# A nanobody against a Cystobacterineae carrier domain-containing protein

The target was a carrier domain-containing protein from Cystobacterineae: MELNERIGKALRAAGMEDVPRSTSEPLAAYGMDSLLMVLSVAALEKEFSLRISGHEFSESSFESLDTLARWLRRLGAT

The starting nanobody, numbered straight along its chain rather than by an antibody scheme: QVQLQESGGGLVQPGGSLRLSCAASGSNIFILEMGWYRQVPGKERELVATIRASGSTDFADSARGRFTISRGNAKNTVYLQMNNLKPEDTAVYYCWSSYLRRGGGETWGQGTQVTVSS

The two are predicted to dock like this:
């Protein structure tokens, strides 16, 4: 399963009903807010078997699927 | 503005136990990670234990097996149960949190002294 497909799965599990098809679209337009970010971090940890430190967190990572994928690759997701 | 309130420090004999608590105050805050670091004068702050929103935890090697971290029933509250305390655990314990409110942030408490001495 491709990285973006797994990310989309995690975002839906966190409560994002419609995940954007374009990887450059702002996630904010699809309901990404502070609560959904926290829920998404938890869902991403589960999906990728990662431990995501609060020291590593940046809101800019949640701007789009592109930025989120890049961030997760830095954290070791494949 | 998010503030952290620690409590539960004090003087205890070797082998004893203490329970630290920390509560984050403020409206519409969402905690990403919360827990404790400690500092001995002249040294850098070091991790003791943290817990993330997912429930996953991190512990320093020196704490693993003796300390447990948990979330309380009260919102945005964590507890550090410290058992089998040793003189080496003497330090100022600082609550720390990474959170979202109107954007990301992190903050530290003012610290609580833990002294393990006979």
């Amino acid at each position: 399963m491709e990285l973006n497909e797994r990310i989309g799965k995690a975002l839906r599990a966190a409560g994002m009903e419609d995940v954007p098809r374009s990887t450059s679209e702002p996630l904010a337009a699809y309901g990404m807010d502070s609560l959904l970010m926290v829920l998404s971090v938890a869902a991403l940890e589960k999906e990728f078997s990662l431990r995501i430190s609060g020291h590593e967190f940046s809101e800019s990572s949640f701007e789009s699927l592109d930025t989120l994928a890049r961030w997760l690759r830095r954290l070791g997701a494949t | 503005q998010v503030q952290l309130q620690e409590s539960g420090g004090g003087l205890v004999q070797p082998g004893g136990s203490l329970r630290l608590s920390c509560a984050a105050s403020g409206s519409n805050i969402f905690i990403l990670e919360m827990g404790w670091y400690r500092q001995v004068p002249g040294k850098e702050r070091e991790l003791v234990a943290t817990i993330r929103a997912s429930g996953s935890t991190d512990f320093a090697d020196s704490a693993r097996g003796r300390f447990t971290i948990s979330r309380g029933n009260a919102k945005n509250t964590v507890y550090l149960q410290m058992n089998n305390l040793k003189p080496e655990d003497t330090a100022v314990y600082y609550c720390w949190s990474s959170y979202l409110r109107r954007g990301g942030g992190e903050t530290w408490g003012q610290g609580t002294q833990v002294t393990v001495s006979s």

All structures and binding outcomes here are computational predictions, and none has been measured experimentally.

## Polar contacts and the hydrophobic patch

The first mutant combined Glu33→Gly, Ser56→Asp and Gly104→Leu, and was expected to bind more weakly than its parent, the starting design. The parent's Glu33 had hydrogen-bonded to the backbone of target Gly54, its Ser56 to target Glu45, and its Gly104 backbone to target Glu59. The mutant had no reliable pose. Removing the Glu33 side chain or putting an acid beside Glu45 could each have hurt, but the swaps could not be judged separately.

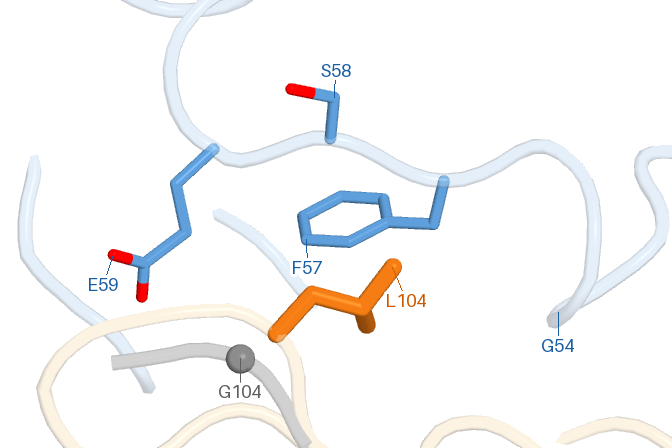
Gly104→Leu, overlaid on the parent's pose near target Phe57 and Glu59, with the old side chain gray, the new one orange and target residues blue. Throughout, dashed lines are the polar contacts of just the one model drawn; a bond that most other predictions lack is treated as absent in the text.

Given Leu32→Phe, Arg52→Ser and Ser54→Leu, the binder was predicted to bind worse. Its Leu32 had rested on a hydrophobic patch formed by target Val38, Val41 and Phe57. Its Arg52 and Ser54 had held target Glu45 through a salt bridge and a hydrogen bond. Neither replacement could reproduce those bonds, which may be why no convincing complex emerged.

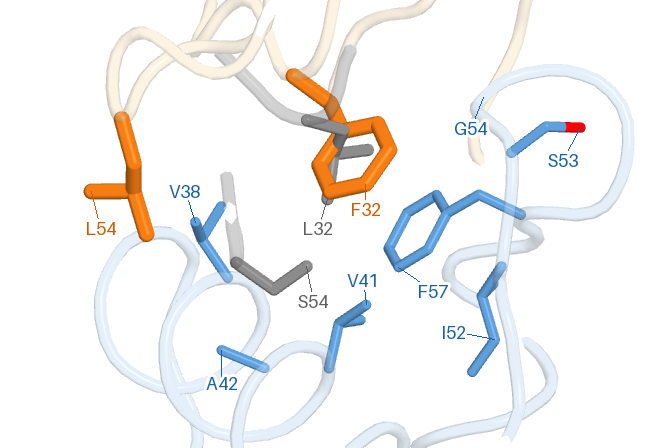
Leu32→Phe and Ser54→Leu, with target Val38, Val41, Ala42 and Phe57.

Predicted binding by the Glu33→Gln, Thr57→Gly and Gly104→Asn mutant trailed that of the parent. All three original residues had made hydrogen bonds, including one from the Thr57 backbone to target Arg51. The new residues could in principle still make them, so the contacts did not explain why the pose became uncertain.

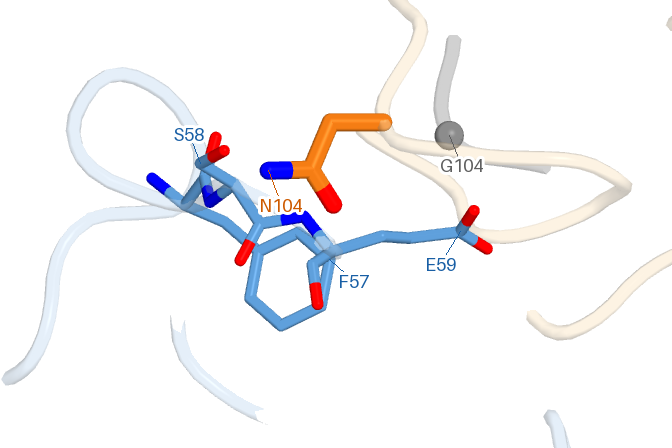
Gly104→Asn, overlaid on the parent's pose beside target Phe57, Ser58 and Glu59.

With Asp58→Arg alone, the complex was expected to form less readily. The binder's Asp58 had made a salt bridge with target Arg51, and the mutant could not be placed with confidence. Reversing the charge probably turned that attraction into repulsion.

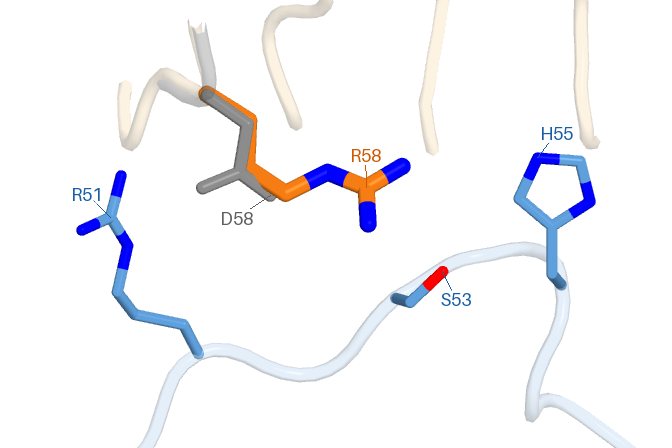
Asp58→Arg, overlaid on the parent's pose near target Arg51, Ser53 and His55.

Ala53→Thr was predicted to make the nanobody a less potent binder. The alanine had only grazed target Val38, yet replacing it left no dependable pose. Threonine branches next to the backbone and carries a hydroxyl, and either feature might sit poorly against a nonpolar surface.

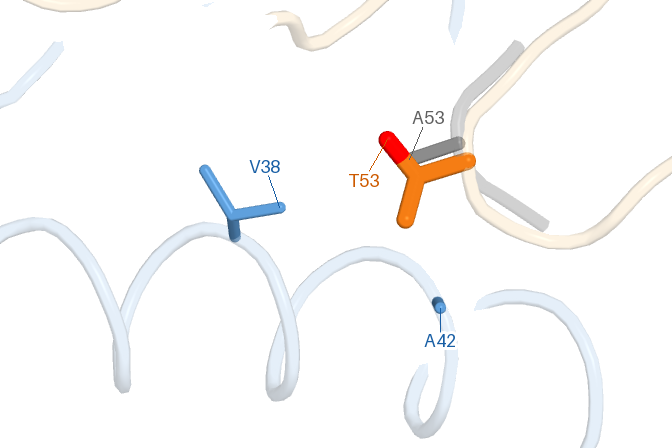
Ala53→Thr, with target Val38 and Ala42.

## The CDR3 face and the CDR1 loop

One would expect the Trp96→Thr mutant to bind more weakly than the parent. The binder's tryptophan had lain across target Gly54 and His55, and without it the model found no settled arrangement. A small threonine presumably could not cover the same surface as the broad indole ring.

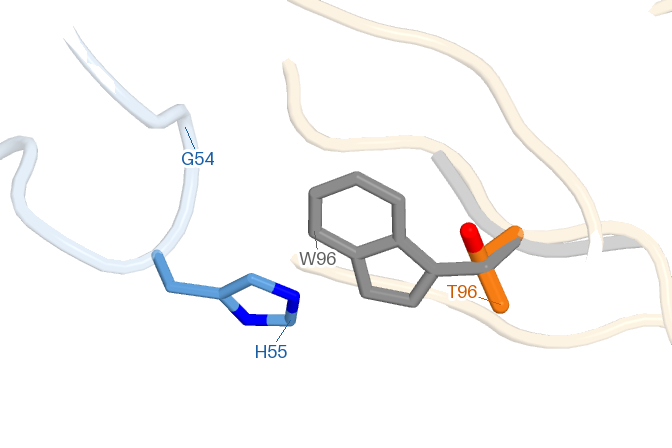
Trp96→Thr, overlaid on the parent's pose at target Gly54 and His55.

Giving the binder Gly103→Asn was also predicted to weaken binding, and left the pose in doubt. The glycine had scarcely reached target Glu59, so lost contacts offered little explanation. CDR3 may have needed a backbone shape here that glycine adopts most easily.

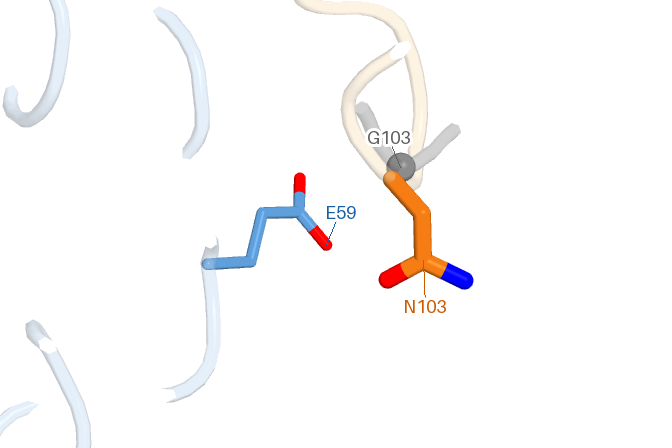
Gly103→Asn, overlaid on the parent's pose near target Glu59.

Modeled binding by the Leu32→Tyr mutant fell short of the parent's. Leucine had fitted against target Val38, Val41 and Phe57, whereas tyrosine gave no trustworthy pose. Together with the earlier mutant containing Phe32, this suggested that the patch had too little room for a rigid aromatic ring at this position.

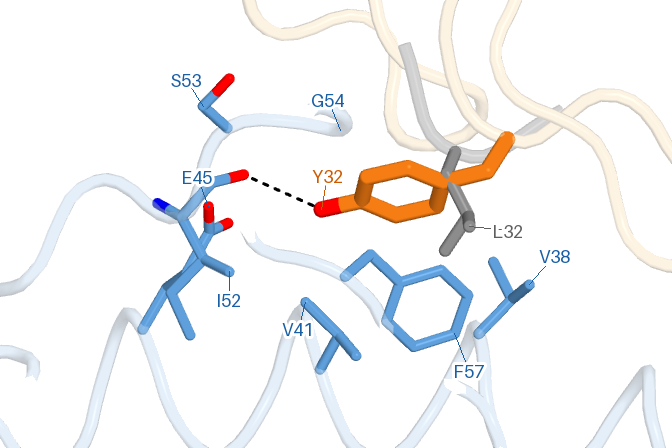
Leu32→Tyr, with target Val38, Val41, Ile52 and Phe57.

After Phe30→His and Thr57→Tyr, the complex was predicted to form more readily. The binder's His30 kept the phenylalanine's contacts with target Ser34 and Leu35 and also reached Val38. Its Tyr57 only brushed target Arg51, losing the earlier backbone hydrogen bond, while its Arg101 backbone gained one to target Ser34. A closer fit around Ser34 and Val38 may have helped, though neither swap was tested alone. This mutant became the parent.

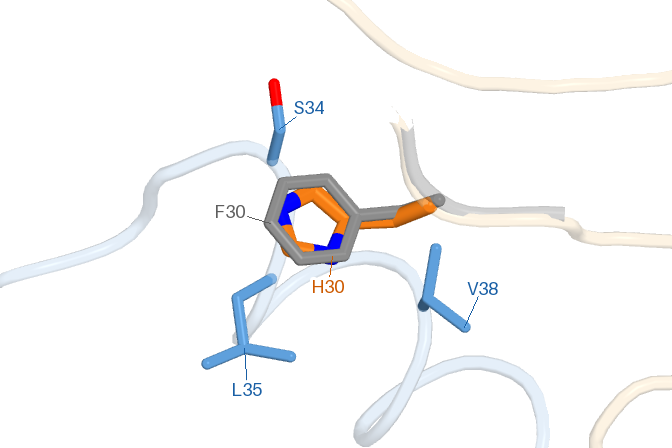
Phe30→His, with target Ser34, Leu35 and Val38.

Ser98→Phe was expected to make the binder more potent, and was carried forward. The serine had touched target Gly54 and hydrogen-bonded to its backbone. Phenylalanine gave up that bond but lay against both Gly54 and target Phe57, and the added nonpolar contact plausibly outweighed the loss. Elsewhere, the binder's Glu33 gained a hydrogen bond to target Ser53, while its Arg52 stopped packing against target Arg51 and its Trp96 drew away from target Gly54.

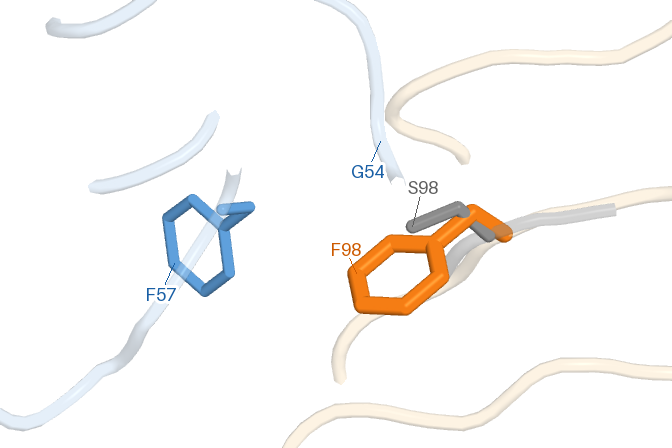
Ser98→Phe, with target Gly54 and Phe57.

The Glu33→Asp mutant was expected to bind far more weakly than this parent. The binder's glutamate had rested on target Ser53 and hydrogen-bonded to both it and the Gly54 backbone. Aspartate offered the same charge but yielded no credible pose. Being one carbon shorter, it probably could not reach those partners.

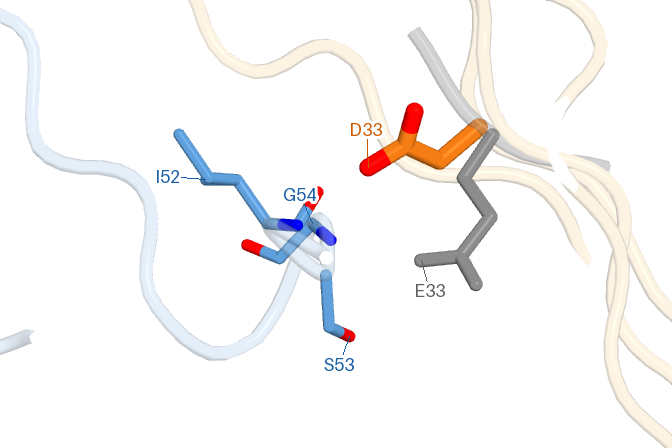
Glu33→Asp, overlaid on the parent's pose beside target Ile52, Ser53 and Gly54.

Given Arg101→Leu, the binder was predicted to bind much as before. The arginine's backbone had hydrogen-bonded to target Ser34, while leucine made no lasting contact. Neither that bond nor the positive charge seemed to contribute much, and the parent was retained.

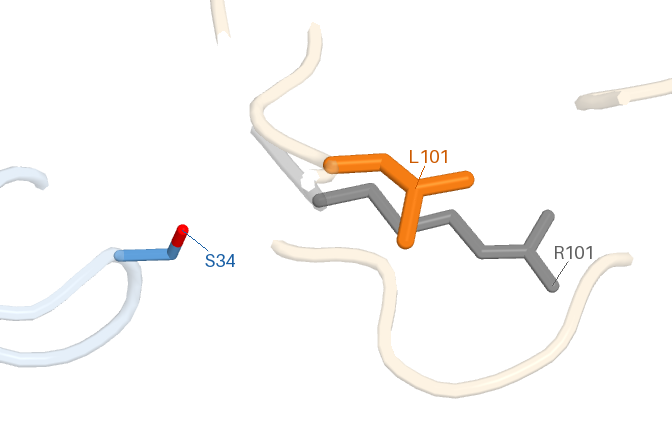
Arg101→Leu, with target Ser34.

## CDR2 and CDR3 around the target's charged residues

Predicted binding by the Arg52→Lys and Ser56→His mutant lagged far behind the parent's, with no well-defined pose. In this parent, the binder's Arg52 sat near the like-charged target Arg51, and its Ser56 hydrogen-bonded to target Glu45. Lysine would not have relieved the repulsion, and histidine may have been too bulky for serine's place. Either swap could have been responsible.

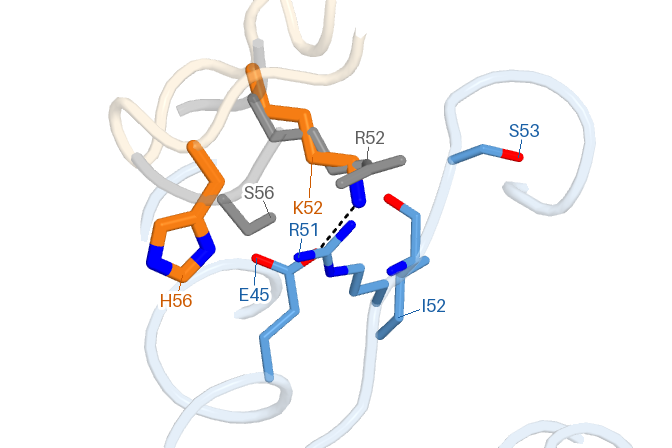
Arg52→Lys and Ser56→His, with target Glu45, Arg51, Ile52 and Ser53.

With Gly104→Ser, the complex was expected to form more readily, making this mutant the new parent. By this stage the glycine made only glancing contact with target Glu59. Serine nestled against target Phe57 and Glu59 and restored the backbone hydrogen bond to Glu59. A small side chain apparently added contact without crowding, whereas leucine and asparagine here had appeared only in mutants predicted to be weaker.

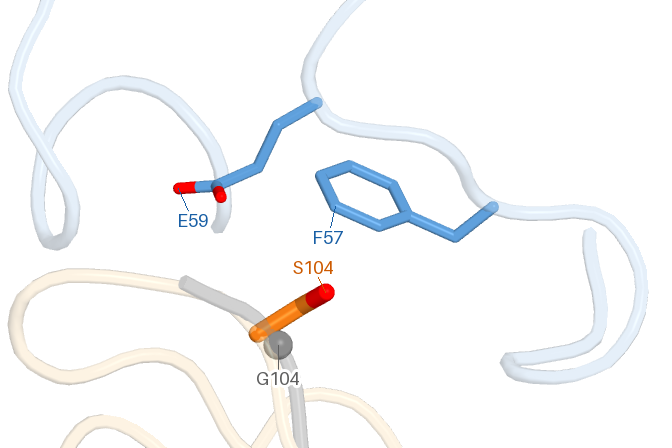
Gly104→Ser, with target Phe57 and Glu59.

Together, Ser56→Thr, Asp58→Glu and Phe98→Tyr were predicted to leave the binder less potent. Its Glu58 preserved the salt bridge to target Arg51, its Tyr98 still covered target Gly54 and Phe57, and its Ser104 gained a further hydrogen bond to target Glu59. Thr56, however, lost serine's hydrogen bond to target Glu45. That was the clearest loss, although it could not be established as the cause.

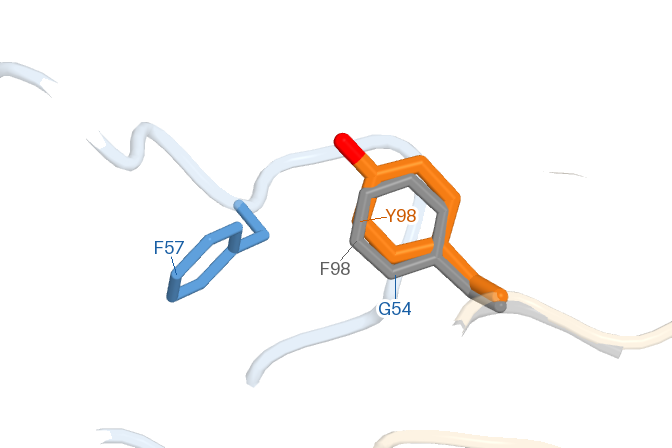
Phe98→Tyr, with target Gly54 and Phe57.

One would expect the Tyr57→Asp, Leu100→Phe and Glu106→Ile mutant to bind far more weakly, and its placement on the target was unresolved. The parent's Tyr57 and Glu106 had only skimmed target Arg51 and His55, respectively. Its Leu100 had been lodged among target Ser34, Met37, Val38 and Phe57. A larger ring in that space was the leading suspect, though it was not tested alone.

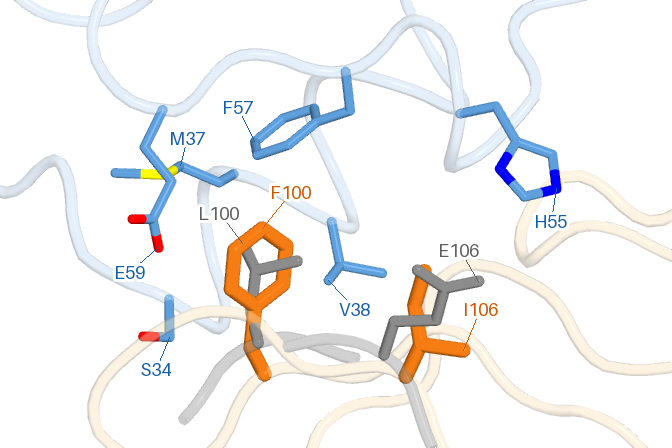
Leu100→Phe and Glu106→Ile, with target Ser34, Met37, Val38, His55 and Phe57.

Given Tyr57→Asp, Arg101→Ala and Arg102→Gly, the binder was predicted to bind better, and all three swaps were kept. Its Asp57 remained at the fringe of target Arg51. The backbone hydrogen bond to target Ser34 passed from binder position 101 to Gly102, perhaps because glycine let the loop turn more freely. Credit could not be divided, but Asp57 was evidently tolerable, pointing to the other two swaps in the preceding mutant.

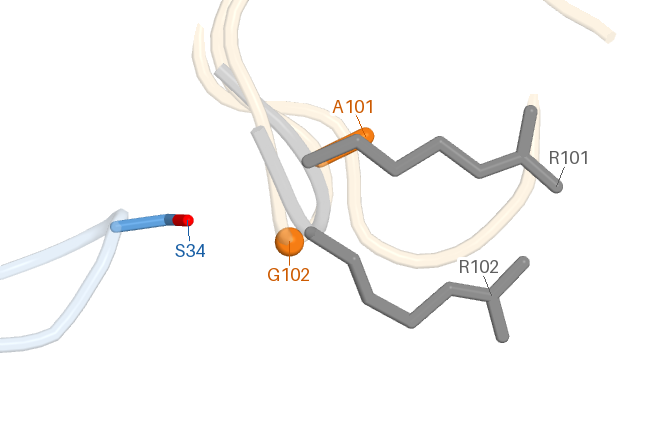
Arg101→Ala and Arg102→Gly, with target Ser34.

Modeled binding by the Arg52→Met mutant fell far below the parent's. The binder's arginine, although close to the positive target Arg51, formed a salt bridge with target Glu45 in this parent. Methionine removed both repulsion and attraction, and no secure pose remained. With these neighbors, the salt bridge seemed to matter more.

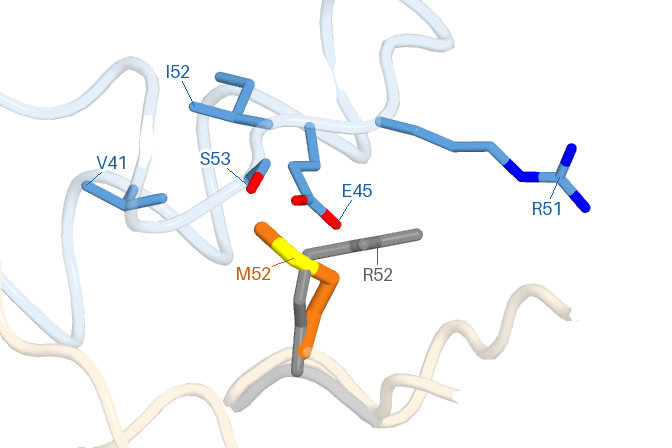
Arg52→Met, overlaid on the parent's pose near target Glu45, Arg51, Ile52 and Ser53.

When the binder underwent Ile51→Leu, Arg52→Met and Ala53→Leu together, the complex was predicted to form more readily, and this mutant replaced the parent. Its Met52 lay along target Arg51, Ile52 and Ser53. Its Leu53 pressed against target Val38, which alanine had only grazed, and its Leu51 came just within reach of target Arg51. The Arg52 salt bridge and Ser56 hydrogen bond to target Glu45 were gone, but target Arg51 gained a salt bridge from the binder's Glu33 and hydrogen bonds from its Thr50. Methionine's value thus depended on one or both neighboring swaps, which may have reseated CDR2 and let target Arg51 find new partners.

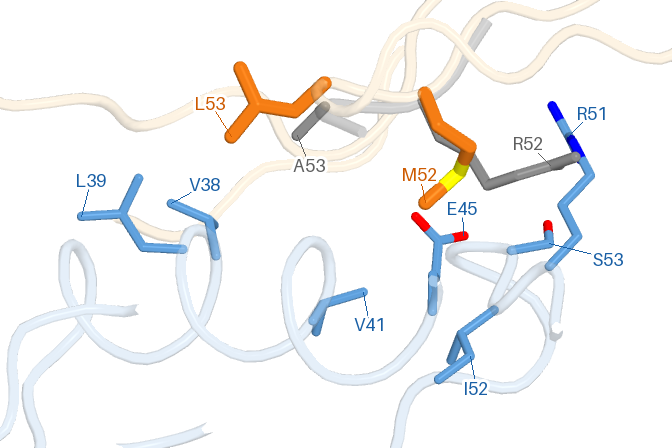
Arg52→Met and Ala53→Leu, with target Val38, Glu45, Arg51, Ile52 and Ser53.

## The whole interface

That last mutant was the best overall, with a confidently modeled interface and far better predicted binding than the start. It carried Phe30→His, Ile51→Leu, Arg52→Met, Ala53→Leu, Thr57→Asp, Ser98→Phe, Arg101→Ala, Arg102→Gly and Gly104→Ser.

Its sequence was: QVQLQESGGGLVQPGGSLRLSCAASGSNIHILEMGWYRQVPGKERELVATLMLSGSDDFADSARGRFTISRGNAKNTVYLQMNNLKPEDTAVYYCWSFYLAGGSGETWGQGTQVTVSS

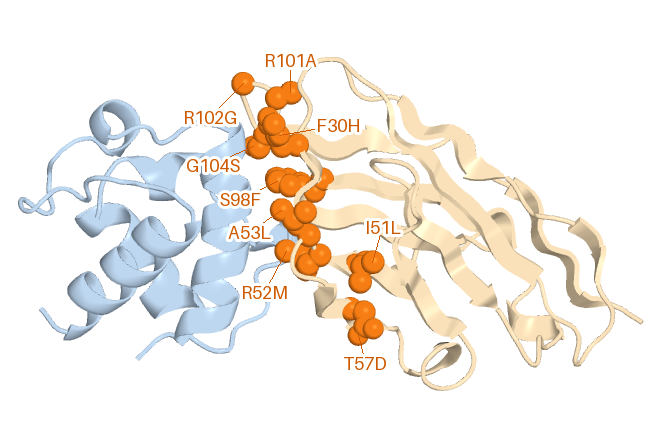
The whole final complex, with the target pale blue, the binder pale orange and side chains that differ from the start as orange spheres.

The predictions favored nonpolar cover for the target's Met37, Val38, Val41 and Phe57, supplied by binder Leu32, Leu53, Leu100 and Phe98, with His30 alongside at target Ser34 and Leu35. Shape mattered: a ring suited binder position 98, but every mutant with one at 32 or 100 fared worse. Target His55 was met by the binder's broad Trp96 and a hydrogen bond from its Tyr37.

Around target Arg51, Ser53 and Gly54, the models favored acids and hydrogen-bonding groups on the binder, notably the long Glu33, supported by Thr50, Ser56 and Asp58. The binder's Ser54 held target Glu45. In CDR3, the small Gly102 and Ser104 made backbone hydrogen bonds to target Ser34 and Glu59, and Gly103 was best left alone.

The predictions argued against shortening the binder's Glu33, shrinking Trp96, placing threonine at 53 or putting a positive charge at 58. They favored exchanging Arg52 for methionine only as part of the joint change that brought leucines to either side of it.